The starting design is a nanobody modelled against a bacterial integron gene cassette protein, with its CDR2 and CDR3 loops resting on a largely helical surface.

Target: MNMQLLQDIVEREFPDIISSTVLGEVNELRIFLNDGSFMDVWLSLKLNGRYSYHWERRALDNTVYRHDNAPHLKWQSVSTFPKHYHDGSEGNVTASYISDDPEMAVREFLLFVRETVTLRNE

Starting nanobody: QVQLVESGGALVQPGGSLRLSCAASGFTLDNYAVRWYRQAPGKEREWVAGILIFLGVMSYEDSVKGRFTISRDDARNTVYLQMNSLKPEDTAVYYCAAIDLFARVTEDDFHYWGQGTQVTVSS

Predicted starting complex, target first:
Amino acid sequence: MNMQLLQDIVEREFPDIISSTVLGEVNELRIFLNDGSFMDVWLSLKLNGRYSYHWERRALDNTVYRHDNAPHLKWQSVSTFPKHYHDGSEGNVTASYISDDPEMAVREFLLFVRETVTLRNE
Amino acid sequence: QVQLVESGGALVQPGGSLRLSCAASGFTLDNYAVRWYRQAPGKEREWVAGILIFLGVMSYEDSVKGRFTISRDDARNTVYLQMNSLKPEDTAVYYCAAIDLFARVTEDDFHYWGQGTQVTVSS
Repeated sequence: MNMQLLQDIVEREFPDIISSTVLGEVNELRIFLNDGSFMDVWLSLKLNGRYSYHWERRALDNTVYRHDNAPHLKWQSVSTFPKHYHDGSEGNVTASYISDDPEMAVREFLLFVRETVTLRNE
Repeated sequence: QVQLVESGGALVQPGGSLRLSCAASGFTLDNYAVRWYRQAPGKEREWVAGILIFLGVMSYEDSVKGRFTISRDDARNTVYLQMNSLKPEDTAVYYCAAIDLFARVTEDDFHYWGQGTQVTVSS
């Protein structure tokens, strides 16, 4: 997957919540958000189909949100294993229904970010 | 015809439970966010709970966390709000709204609203 393509997509489609983006060295994209939080997108170059979409908010309200499919055995009871979702904290893990297509997944998670920020401001 | 219809509002005693329904007809909820709002007399409408249908992710306003649970039935094209441990301050007209987040860019929310269903918590 070309990370610059993802960078172009998010900057074009989510200018309302994104302040800037940075391409990382190992197939990473960091998306800085207007509220001071950020999202990290990582797609493995070695393990085809392995990913992490992480929304970092600990500095704001002590929360994190992440969709990833690393097959840690402690999550084997999650119905979507190896896909799992860290919902507000590292230890609160539930099913993940995020798309396996990175272009769709990045959109889906940024829509979640937009909705969450919108609802908190209301 | 495109519409959302809320149902299930009733009079209940404090500590009681109700399940509200939000049924969509004329469109499918697949790519929508569904939000529950409530409005008490003389107050502004406030958000209560929401679900991103495409992600299956639920969120709750702090005062209802642990008491209210949102769920969905895709076959019936319906979202539910299970309300437990009801308190007098939960008394309000409850509305559901469906918002197509994929279609929006920078405008005001384009969405459909139900008519509301009255929930009254009183001894």

All structures and outcomes here are computed, and none has been tested experimentally. Numbering runs sequentially along each chain rather than by an antibody scheme.

The binder's Leu52, Phe54, Leu55 and Val57 in CDR2 cover target Tyr85, Ile98, Glu108, Leu111, Phe112 and Glu115. In CDR3, Leu101 and Phe102 meet target Met104, Leu111 and Glu115. CDR1 Arg35 forms a salt bridge with target Glu115 and joins framework Trp47 against target Leu119.

The first mutant pairs G56N in CDR2 with R104S in CDR3, replacing residues that only graze target Tyr97 and Arg114, respectively. The change seems to help predicted binding, and this becomes the parent sequence. Asn56 rests against Tyr97, Ser104 makes no lasting contact, and binder Leu101 loses touch with Glu115. Added packing at 56 may explain the gain, though neither mutation is tested alone.

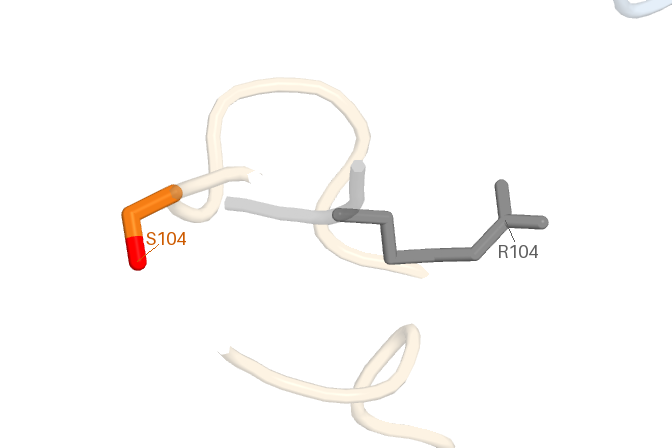
R104S, with the old binder overlaid on the new pose and no target residue near enough to draw; close-ups show old side chains gray, new ones orange and target residues blue. Each close-up shows one of several predicted models, with close polar atoms joined by dashes; the text counts only contacts that most of the models share.

L52Y, F54Y, V57K and L101Q alter residues that cover target Tyr85, Glu108, Leu111, Phe112 and Glu115. The effect on predicted binding is strongly negative. No reliable pose emerges, plausibly because polar and charged groups suit this largely hydrophobic patch poorly.

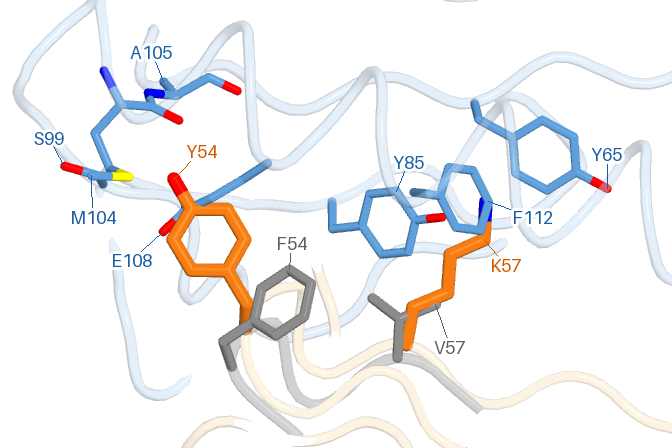
F54Y and V57K overlaid on the parent pose, near target Tyr85, Glu108 and Phe112.

N56G removes the side chain lying on target Tyr97, while V57I enlarges the one on Tyr85 and Phe112. With both installed, the nanobody is expected to be an inferior binder. Ile57 keeps the same partners but Gly56 only brushes Tyr97, making the lost asparagine the likelier cause. Binder Val105 also gains a contact with target Asp16.

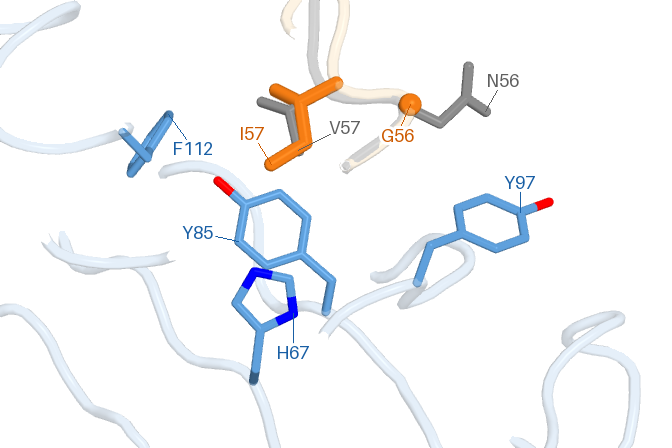
V57I and N56G beside target His67, Tyr85, Tyr97 and Phe112.

The next mutant combines A33I, L52M, F54D and N56M. Ala33 in CDR1 skims target Glu115, while the other three contact Tyr97 and the helix from Glu108 to Glu115. Predicted affinity drops sharply, leaving no dependable pose. Placing aspartate beside target Glu108 could contribute through charge repulsion.

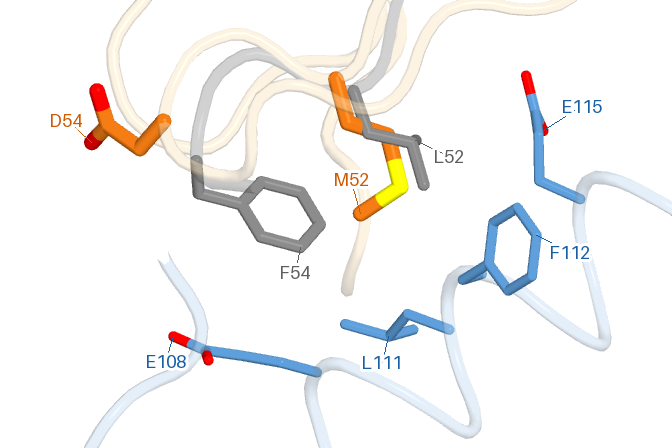
F54D and L52M overlaid on the parent pose, near target Glu108, Leu111, Phe112 and Glu115.

R35I replaces the arginine paired with target Glu115, and F54K the ring lying on Glu108 and Leu111. Taken together, they appear to strongly disfavor modelled binding. The binder's placement becomes uncertain, perhaps from losing both a salt bridge and aromatic packing.

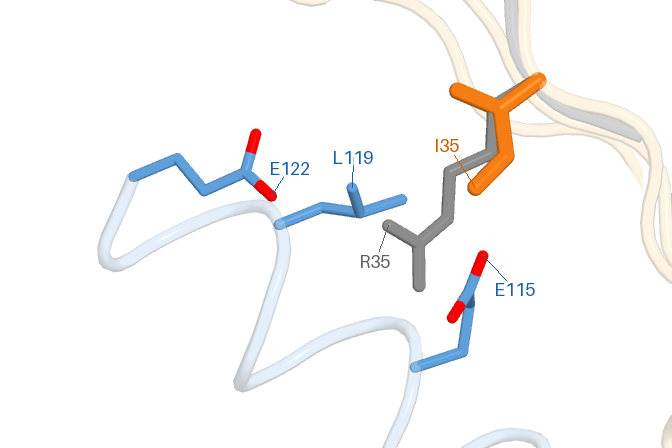
R35I overlaid on the parent pose, near target Glu115, Leu119 and Glu122.

F54K is next paired with L55H, which changes the leucine against target Ile98 and Glu108. Under these mutations, predicted binding is far worse, with no convincing pose. Lysine might seem a match for Glu108, but these positions probably need nonpolar packing, including against the glutamate's carbon chain.

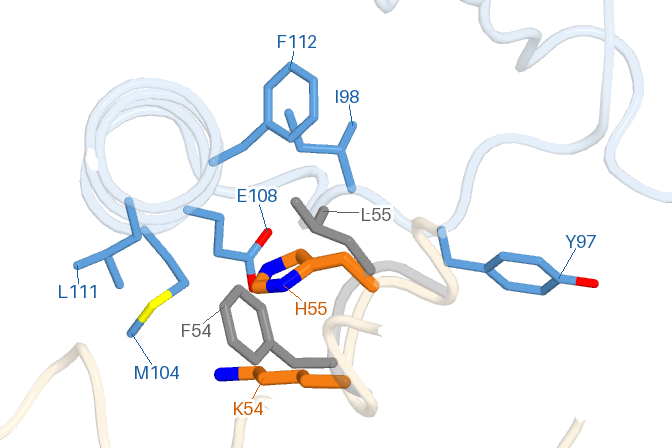
L55H and F54K overlaid on the parent pose, near target Ile98, Glu108 and Leu111.

A33R and V57K put positive charges where alanine grazes target Glu115 and valine meets Tyr85 and Phe112. The change seems to hurt predicted binding badly. No trustworthy pose remains; crowding at 33 or burial of charge at 57 could be responsible.

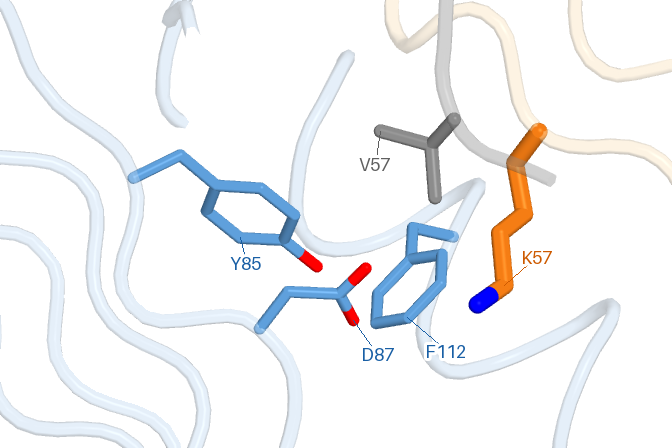
V57K beside target Tyr85, Asp87 and Phe112.

F102W and E107R both fall in CDR3. In the parent sequence, Phe102 touches target Leu111 and binder Glu107 has no consistent partner. The computed effect on binding is positive, and both are carried forward. Trp102 spans target Met104, Arg107, Glu108 and Leu111, while the binder's new Arg107 reaches target Asp16. The broader ring probably covers the helix better, and the charge reversal may also contribute.

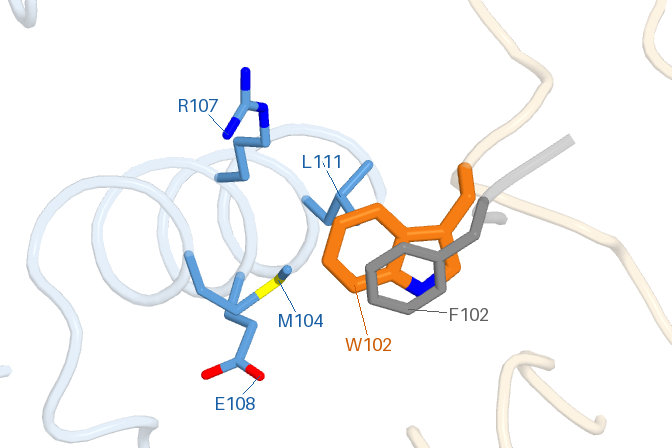
F102W beside target Met104, Arg107, Glu108 and Leu111.

F54Y adds a hydroxyl to the ring on target Glu108 and Leu111, and L101F enlarges a residue now touching Leu111 and Glu115. With these installed, the nanobody is predicted to be a far inferior binder. It has no reliable pose, suggesting that at least one site has little room to spare.

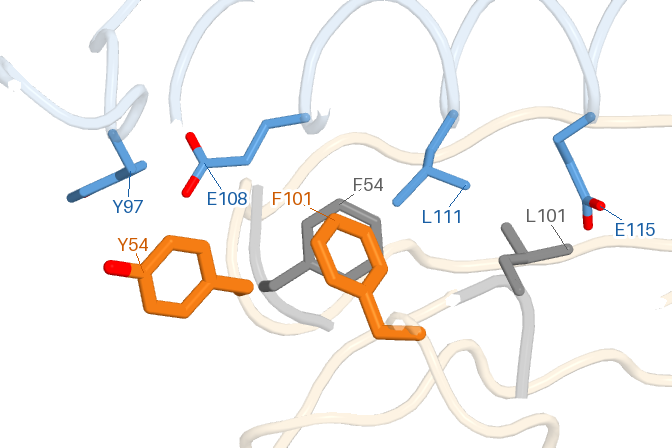
F54Y and L101F beside target Tyr97, Glu108, Leu111 and Glu115.

V57I returns alongside I53M in CDR2 and D109E and H111A in CDR3. Of the old residues, only Val57 steadily contacts the target, at Tyr85 and Phe112. Predicted affinity goes up, and all four join the parent sequence. Ile57 keeps those partners and the others still have no steady ones, so the contacts do not explain the gain.

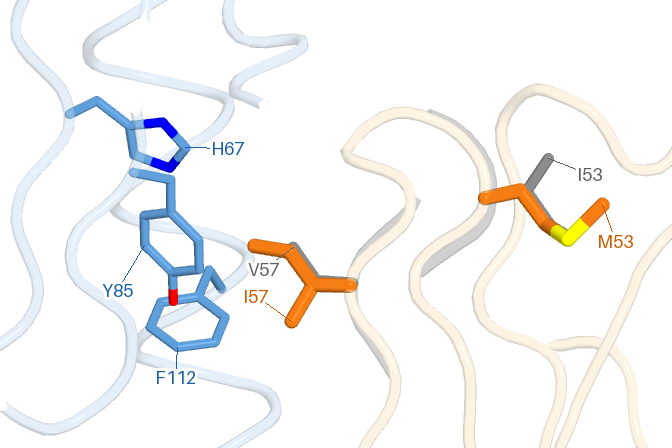
V57I and I53M, shown with target His67, Tyr85 and Phe112.

L52W and F54D change the leucine on target Phe112 and Glu115 and the phenylalanine on Glu108 and Leu111. As a pair, they appear to heavily disfavor computed binding. The pose is unresolved, possibly because tryptophan crowds the helix while aspartate faces a like charge.

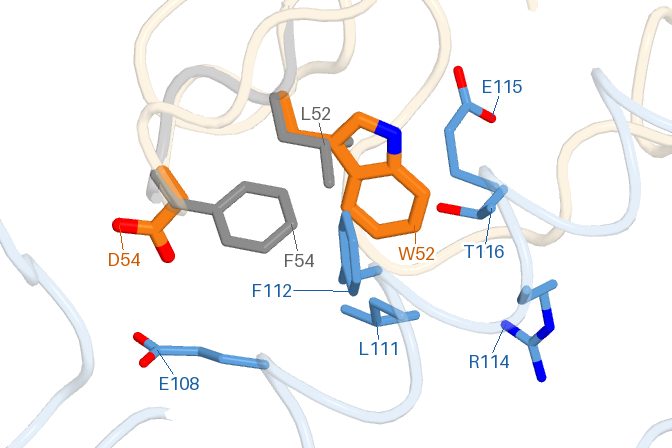
L52W and F54D overlaid on the parent pose, near target Glu108, Leu111, Phe112 and Glu115.

R35N, L55I, I57R and S59F alter the salt bridge to target Glu115, the packing on Ile98, Glu108, Tyr85 and Phe112, and a CDR2 serine that skims Leu119. Under this set, modelled binding is much worse, without a credible pose. Losing the bridge and putting charge at 57 are both plausible causes.

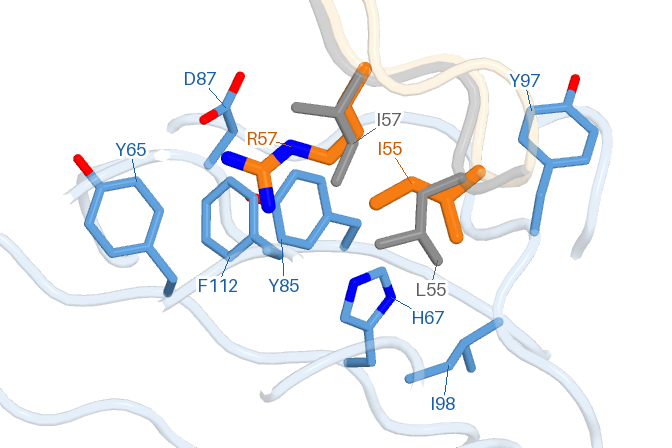
L55I and I57R overlaid on the parent pose, near target Tyr85, Ile98 and Phe112.

L55Y and S59L enlarge the residue against target Ile98 and Glu108 and the one brushing Leu119. The change seems to hurt predicted binding greatly. Extra bulk may keep CDR2 from seating, although the pose is too uncertain to show this.

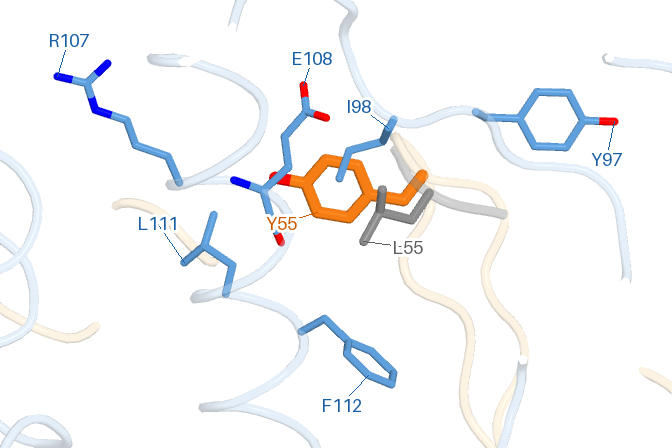
L55Y beside target Tyr97, Ile98, Glu108 and Phe112.

N56G and W102I shrink the residue on target Tyr97 and the one spanning Met104, Arg107, Glu108 and Leu111. The predicted effect on binding is strongly negative. Gly56 has no stable contact and Ile102 retains only Leu111, so lost packing is the likely reason.

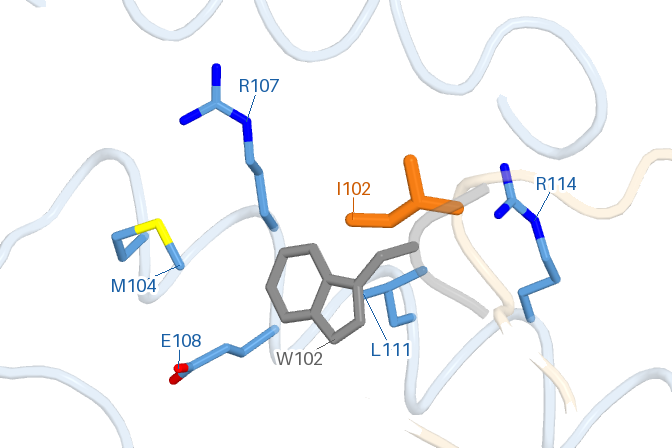
W102I beside target Met104, Arg107, Glu108 and Leu111.

N56G with W102F changes the same two contact residues, this time keeping a ring at 102. With these installed, the nanobody is expected to bind less well than the parent sequence. Gly56 again lacks a steady partner, but Phe102 holds target Met104, Glu108 and Leu111. This mutant differs from the previous one only at 102, so its smaller loss suggests that a ring covers this surface better than isoleucine.

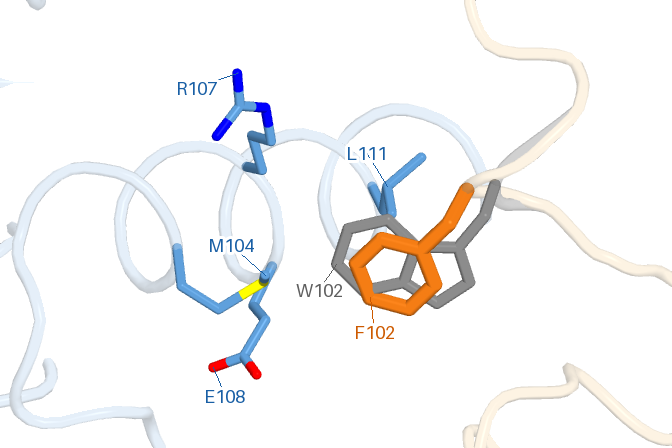
W102F beside target Met104, Arg107, Glu108 and Leu111.

The best design carries I53M, G56N, V57I, F102W, R104S, E107R, D109E and H111A. It has a confidently modelled interface and is predicted to bind far better than the starting design.

Final nanobody: QVQLVESGGALVQPGGSLRLSCAASGFTLDNYAVRWYRQAPGKEREWVAGILMFLNIMSYEDSVKGRFTISRDDARNTVYLQMNSLKPEDTAVYYCAAIDLWASVTRDEFAYWGQGTQVTVSS

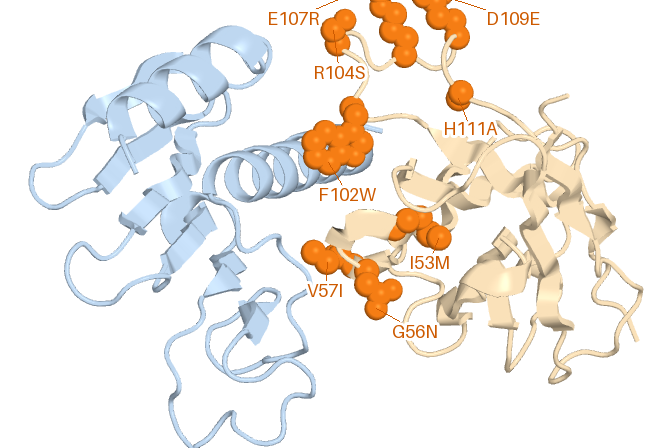
The final complex, with the target pale blue, the binder pale orange and side chains that differ from the start as orange spheres.

The predictions favor a closely fitted hydrophobic surface over target Leu111 and Phe112, supplied by binder Leu52, Phe54, Leu55, Leu101 and isoleucine or valine at 57. They also favor a broad aromatic at 102, preferably tryptophan, reaching from target Met104 to Leu111. Around this core, the best models keep binder Asn56 on target Tyr97, Trp47 on target Leu119 and Arg35 paired with target Glu115.

The changes to avoid are charge at binder positions 54 or 57, added bulk at 33, 52, 55, 59 or 101, loss of Arg35, glycine at 56 and a smaller side chain at 102. Every mutant that replaces Phe54, even with tyrosine, is predicted to bind far worse. Because the mutations come in groups, most of these preferences are inferred from combinations rather than established one position at a time.